The binding site on this helix-turn-helix DNA-binding domain protein from Gordonvirus poses a problem of mixed chemistry. Aromatic and aliphatic side chains lie among histidines and charged groups, so a binder must cover a greasy surface without stranding its polar neighbours away from water.

Target sequence: MGKSSPTKLQLKHIPNHKLLAIMHQFQEHSRNDTVHFSVLKLWLCPPIPEKLLLRKLQTLEDKRWIESYGPAGRLYRAVIR

The starting design, a helical minibinder of 68 residues: SEKQLQEAKRYLRQVFARAVADKRREGFTDDEIIERGVSKFRNSPEAGPPSEKVFKILVALLREAVAA

Computed backbone of the complex, before any changes:
């Protein structure tokens, strides 16, 4: 298996609680209690591969820990704490 | 990309404007709002700290919201 850089390897394994914390940090003051995908991507700079972030979000949605809203599911809401 | 950055800024301007309004109703001064926000950006134990570039963007948007 190929070895990625330390930064990319660290970003490959985004803990679930980190994503939830980012969502909770911003959604409580949002109009619809949601957070936009672009904010999640911005906070995880240096850039996370978009496919990795989308895969992780799909996993959390499958677990019913988050919900997606809007066209193409670009808005998210953390439903667990 | 520049488009995604502008989308993030548009969203954050809305969120920060609402948060500032909420804190003013709770009796916080503008300086207290900025200090608390900057501290939250730096000390996000579960969310992790943002990069320096992202931190500067967040601080600029928060100051913009307080100045409005």
């Amino acid at each position: 298996m190929g070895k990625s850089s330390p930064t990319k390897l660290q970003l490959k394994h985004i803990p679930n609680h980190k994503l939830l914390a980012i969502m909770h940090q911003f959604q409580e003051h949002s109009r619809n209690d949601t957070v936009h995908f672009s904010v999640l991507k911005l906070w995880l700079c240096p850039p996370i591969p978009e496919k990795l972030l989308l895969r992780k979000l799909q996993t959390l949605e499958d677990k019913r820990w988050i919900e997606s809203y809007g066209p193409a599911g670009r808005l998210y809401r953390a439903v667990i704490r | 990309s520049e488009k995604q950055l502008q989308e993030a800024k548009r969203y954050l301007r809305q969120v920060f404007a609402r948060a500032v309004a909420d804190k003013r109703r709770e009796g916080f001064t503008d300086d207290e709002i900025i200090e608390r926000g900057v501290s939250k950006f730096r000390n996000s134990p579960e969310a992790g700290p943002p990069s320096e570039k992202v931190f500067k963007i967040l601080v600029a948007l928060l100051r913009e919201a307080v100045a409005a």

Nothing here has been tested at the bench: the structures and all effects on binding are a model's predictions. Each variant is made from the best design so far, called the template, and compared with it.

## Variant 1: Q4E

Binder Q4, in helix 1, lies against target K41 and hydrogen bonds to it. What does Q4E do?

Predicted affinity is about the same, and the template stays. E4 forms a salt bridge with target K41 but also sits near target E50, so attraction and repulsion may cancel.

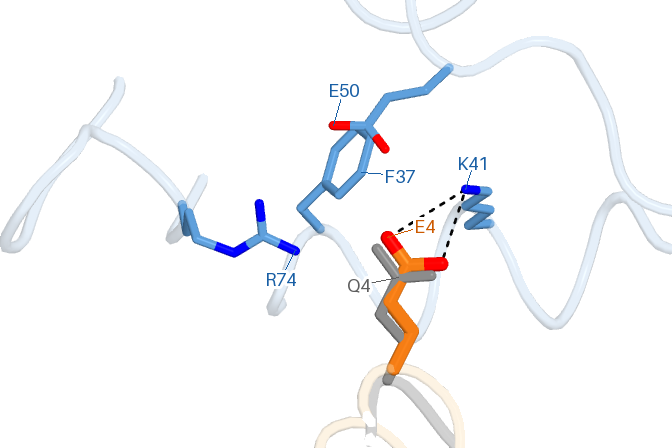
Q4E beside target K41, E50 and R74, with the old side chain in gray, the new one in orange and target residues in blue. Only one of the repeated predictions is pictured each time, with dashes for its possible hydrogen bonds; the text follows the consensus of the predictions, so the two can differ.

## Variant 2: E7L and A8M

In helix 1, E7 grazes target H36 and S38. Binder A8 rests on target S38, V39 and L42, with a backbone hydrogen bond to S38. How do E7L and A8M fare together?

The variant ranks far worse and is dropped. It has no reliable bound structure from which to read contacts. Methionine may be too long for alanine's space, though either substitution could be responsible.

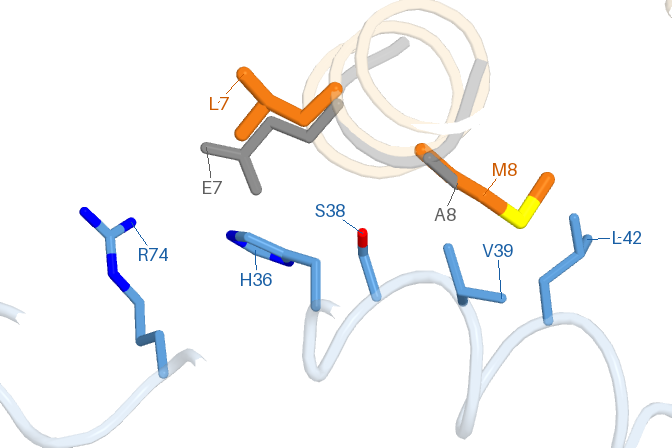
E7L and A8M laid onto the template's pose, near target H36, S38, V39 and L42.

## Variant 3: A47D and V54T

The binder's loop residue A47 touches target A21 and I22 and makes a backbone hydrogen bond to W43. In helix 3, binder V54 meets target L42. What follows from A47D with V54T?

The pair is predicted to impair binding severely, and the binder cannot be placed with confidence. Both substitutions bring polar groups to nonpolar surfaces, where shedding water is probably costly.

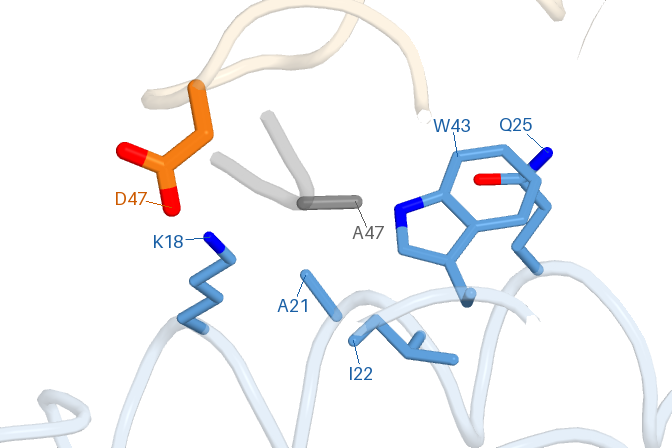
A47D laid onto the template's pose, near target A21, I22 and W43.

## Variant 4: R18N and L58I

R18 in helix 1 lies against target R31, another positive residue, while L58 in helix 3 contacts target W43. What happens with R18N and L58I?

Predicted affinity is higher, and this variant becomes the template. N18 and I58 keep the same partners. Binder D22 gains a salt bridge to target R31, and binder Y11 and F41 reach target L75 and Q25 respectively, although A8 loses target V39. Relief of charge repulsion is a plausible reason, but the two substitutions are not tested separately.

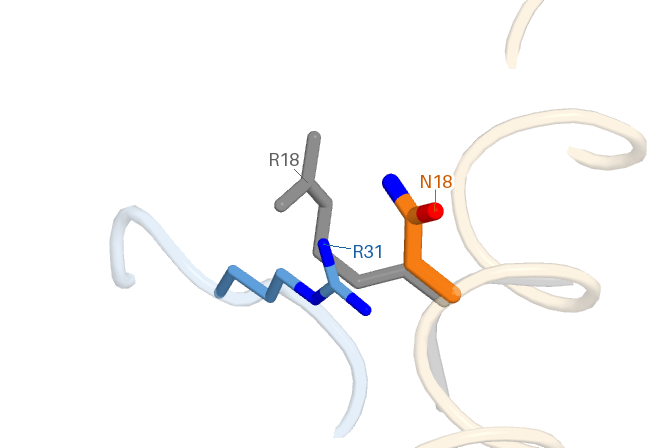
R18N beside target R31, with the old binder laid onto the new pose.

## Variant 5: V15I and P50D

Binder V15, in helix 1, touches target H29, and the binder's loop residue P50 rests on target W43. How does a variant with V15I and P50D compare?

It is expected to be a weaker binder. I15 spreads across target F26, H29 and S30, whereas D50 leaves W43 and only brushes target C45. Proline rings sit well on aromatic faces, so losing that pairing may outweigh whatever isoleucine adds.

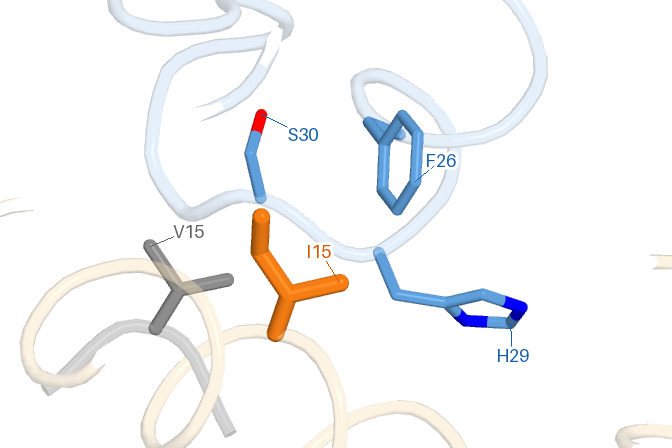
V15I with target F26, H29 and S30.

## Variant 6: Y11T and S44A

Y11 in helix 1 covers target H36, V39 and L75, and S44 in the binder's loop hydrogen bonds to target Q25. What is the effect of Y11T with S44A?

Together they are predicted to impair binding. T11 keeps target H36 and V39 but falls short of L75, and A44 has no hydroxyl to offer Q25. The smaller covered surface, the missing bond or both could explain the result.

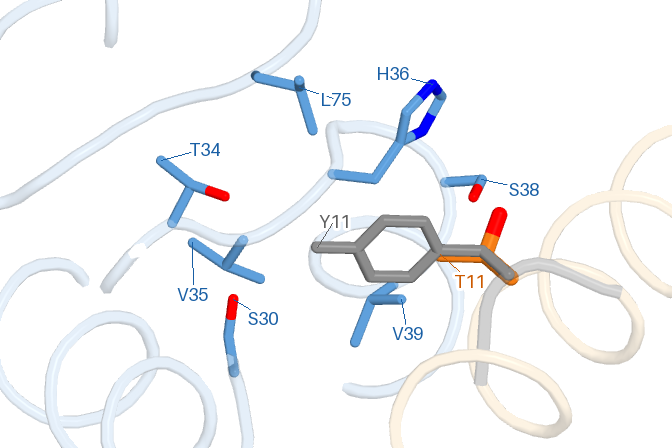
Y11T among target residues including H36, V39 and L75.

## Variant 7: Q4E and P49I

Binder Q4 now hydrogen bonds to target K41 and E50, while P49 in the binder's loop has no consistent partner on the target. What do Q4E and P49I do together?

They are predicted to improve binding, and both enter the template. E4 again pairs with target K41 close to E50, and I49 makes no lasting contact here. Binder A8 regains target V39, and N18 moves from target R31 to H29, hydrogen bonding to its backbone. Since Q4E alone was neutral, a change in the loop's shape may matter, but that comparison used a different template.

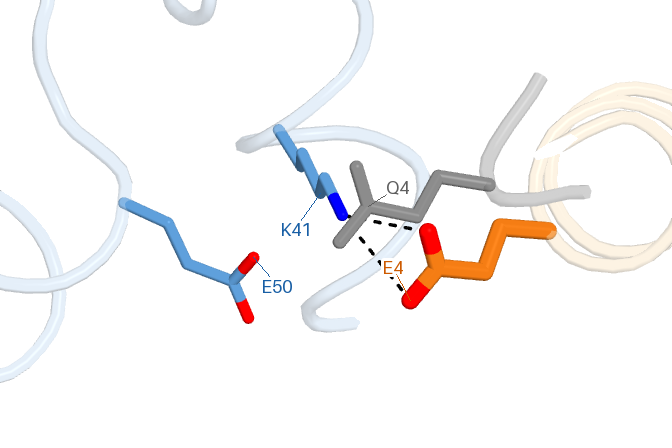
Q4E with target K41 and E50.

## Variant 8: V59I

Binder V59, in helix 3, makes no regular contact with the target. How does V59I rank?

It ranks worse. I59 also stays off the target, yet helix 1 contacts shift: E7 and A8 lose their hydrogen bonds to target H36 and S38, while Y11 gains one to the backbone of target T34. No direct contact explains the outcome.

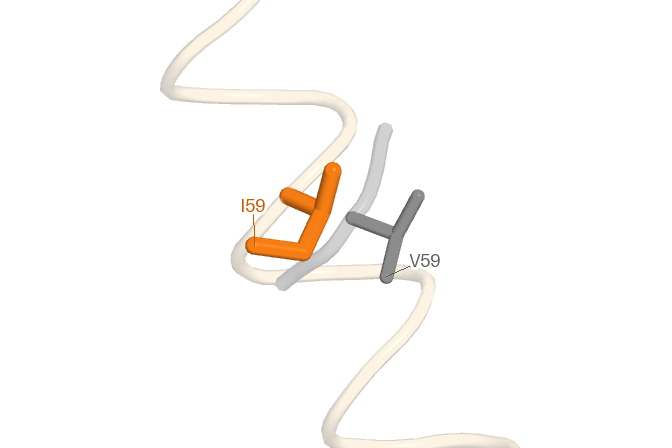
V59I, with no target residue near enough to be drawn.

## Variant 9: N18S and V54W

Binder N18 touches target H29 and bonds to its backbone, while binder V54 sits against target L42 and W43. What comes of N18S with V54W?

Predicted affinity is much lower. S18 loses hold of the target, W54 keeps valine's partners, and hydrogen bonds along helix 1 rearrange. Serine may be too short to reach H29, and tryptophan may be bulky enough to displace the binder.

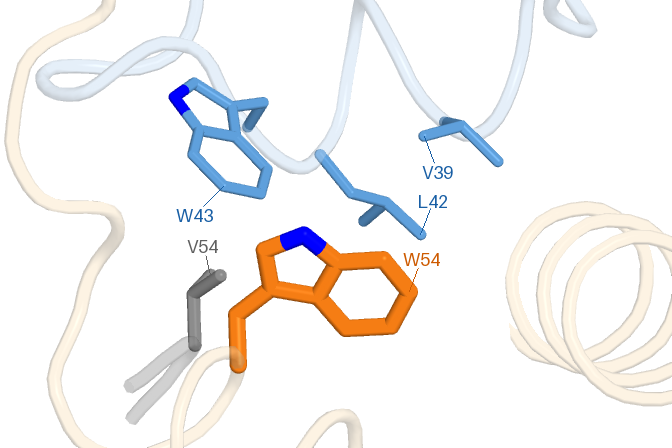
V54W with target V39, L42 and W43.

## Variant 10: F41W

Binder F41, in helix 2, meets target Q25, F26 and W43. What does F41W change?

This variant is expected to be a far weaker binder. W41 touches the same residues, but binder E7 loses target H36 and S38, and Y11 picks up target F26 and S30. The larger ring seems to fit only at the price of shifting helix 1.

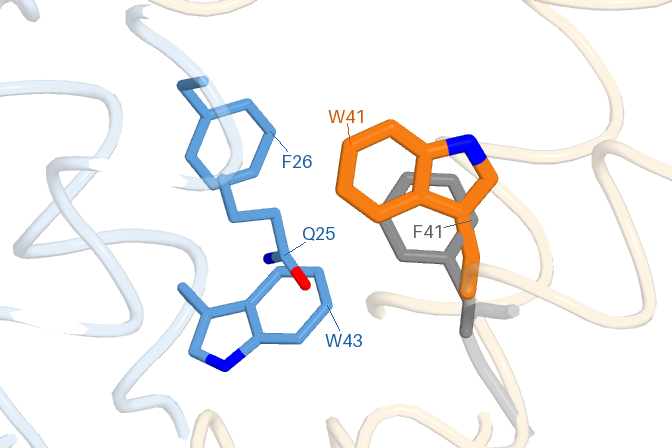
F41W with target Q25, F26 and W43.

## Variant 11: A47L

In the template, binder A47 nestles against target A21 and I22. How does A47L fare?

It is predicted to impair binding greatly. L47 contacts target I22 and Q25 and makes a backbone hydrogen bond to W43, but leaves A21. Binder K40 loses its salt bridge to target E28, and F41 loses target Q25. Leucine is nonpolar like alanine, so size is the likely problem.

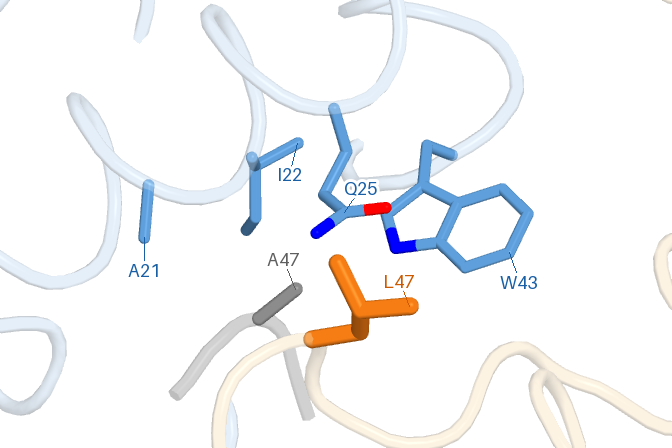
A47L with target A21, I22, Q25 and W43.

## Variant 12: A47D and I57L

Binder A47 lies on target A21 and I22, whereas I57 in helix 3 has no settled target contact. What happens with A47D and I57L?

The variant ranks far worse. D47 finds no stable partner, and L57 merely skims target L42. A charge probably suits the nonpolar patch poorly, as variant 3 also suggests, though neither variant isolates A47D.

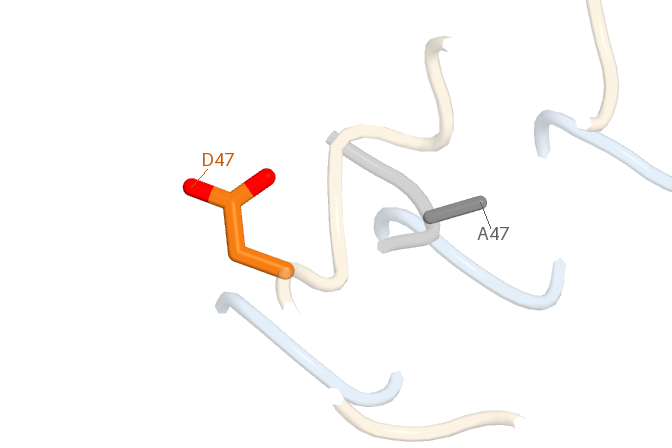
A47D, with the old binder laid onto the new pose and no target residue near enough to be drawn.

## Variant 13: F28Y and F41L

F28, in a binder loop, does not consistently touch the target, while binder F41 contacts target Q25, F26 and W43. What is predicted for F28Y with F41L?

Predicted affinity is lower. Y28 stays out of the interface, and L41 retains only target W43. Removing an aromatic ring from aromatic neighbours is the more obvious cause, although an indirect effect of F28Y is possible.

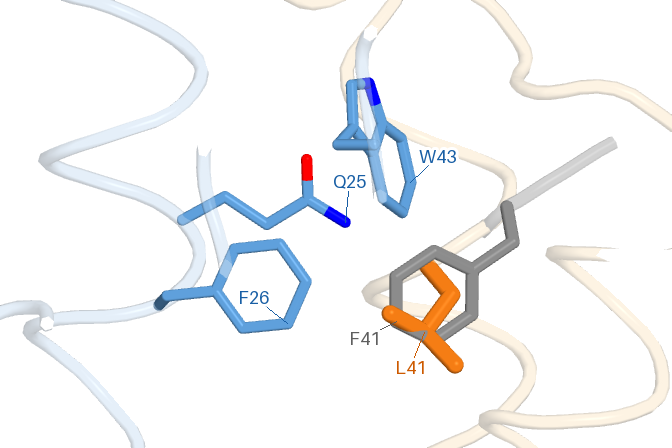
F41L with target Q25, F26 and W43.

## Variant 14: E4H and A47V

Binder E4 forms a salt bridge with target K41 near E50, and binder A47 adjoins target A21 and I22. How do E4H and A47V affect the design?

A much weaker binder is expected. H4 replaces the salt bridge with a hydrogen bond, and V47 touches target Q25 and W43 as well as A21 and I22. Those added contacts may reflect crowding by the branched side chain, and the lost charge pair could also contribute.

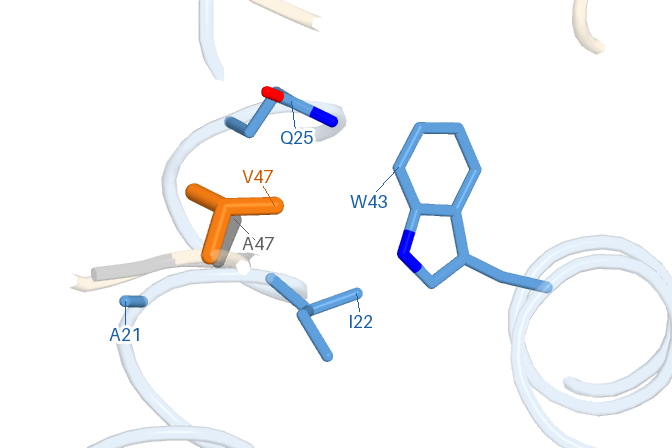
A47V with target A21, I22, Q25 and W43.

## Variant 15: F41L

Binder F41 lies among target Q25, F26 and W43. What does F41L do on its own?

It ranks worse. L41 keeps target F26 and W43 but not Q25, and binder E7 loses its hydrogen bond to target H36. With both leucine and tryptophan disfavored, the position appears to suit a flat ring of phenylalanine's size.

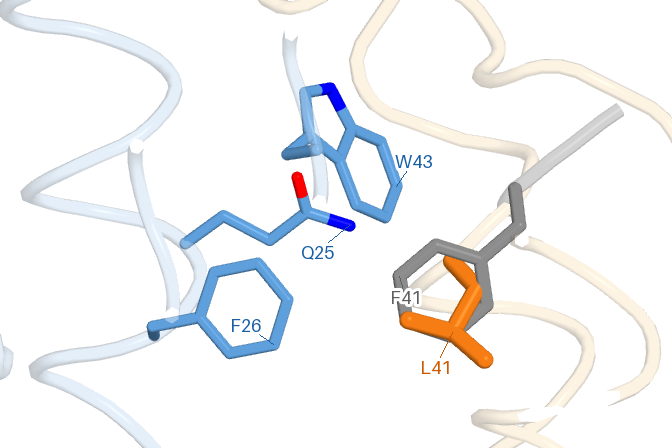
F41L beside target Q25, F26 and W43.

## Variant 16: I58A

Binder I58, in helix 3, leans on target W43. What is the effect of I58A?

The substitution is predicted to improve binding and joins the template. A58 still touches W43, although binder F41 loses target Q25 and F26, and K40 loses its salt bridge to target E28. These losses do not explain a gain. Perhaps the smaller side chain lets helix 3 settle more comfortably against the tryptophan.

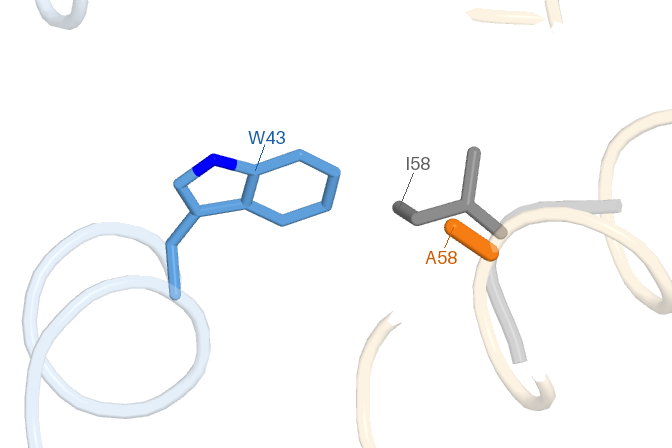
I58A with target W43.

## Variant 17: A8T

Binder A8 is tucked against target S38, V39 and L42. How does A8T compare?

Predicted affinity is far lower, so alanine stays. T8 hydrogen bonds to the side chain and backbone of target S38 and keeps V39 and L42. However, binder E7 loses its bond to target H36, and Y11 loses target L75. Extra bulk probably pushes helix 1 out of place, which would also fit the variant containing A8M.

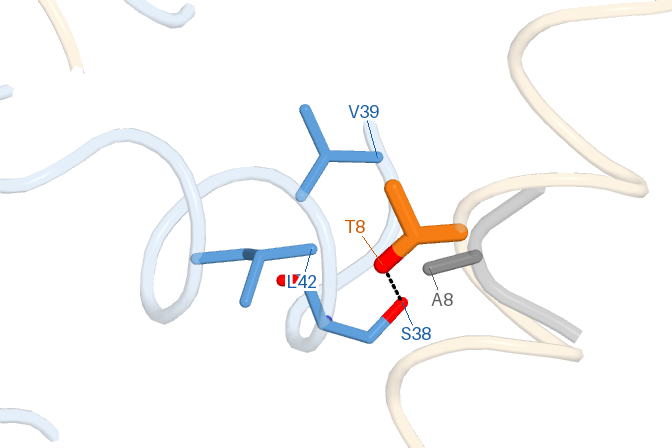
A8T with target S38, V39 and L42.

## What the target wants

The best design is variant 16, which carries Q4E, R18N, P49I and L58A (by way of L58I). It ranks far better than the start, and its interface is predicted with confidence.

Final sequence: SEKELQEAKRYLRQVFANAVADKRREGFTDDEIIERGVSKFRNSPEAGIPSEKVFKIAVALLREAVAA

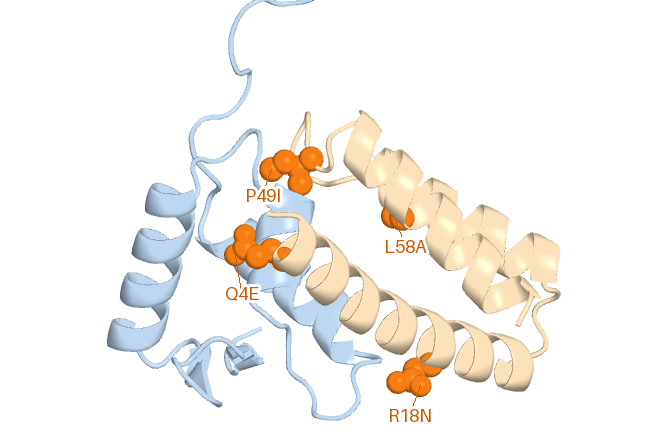
The final complex, with the target in pale blue, the binder in pale orange and side chains that differ from the start as orange spheres.

The predictions favor a nonpolar cradle for target W43, built from binder F41, P50, V54 and A58, with phenylalanine preferred at 41 and alanine over isoleucine at 58. Nearby, binder I49 now touches target L44 and P47. Along helix 1, they favor a small A8 against target S38, V39 and L42, and probably a broad ring at Y11 over target H36, V39 and L75. Binder L12 covers target F26 and V39, though it is never varied.

Polar residues complete the modelled interface. Binder E4 and E46 pair with target K41 and K18 respectively, E7 bonds to target H36, and N18 and D22 bond to target H29.

The predictions argue most clearly against enlarging binder A8, A47 or F41, even when new contacts appear. Less certainly, because the evidence comes from paired substitutions, they disfavor aspartate at binder positions 47 and 50, a polar or bulky residue at 54, and a positive charge facing target R31.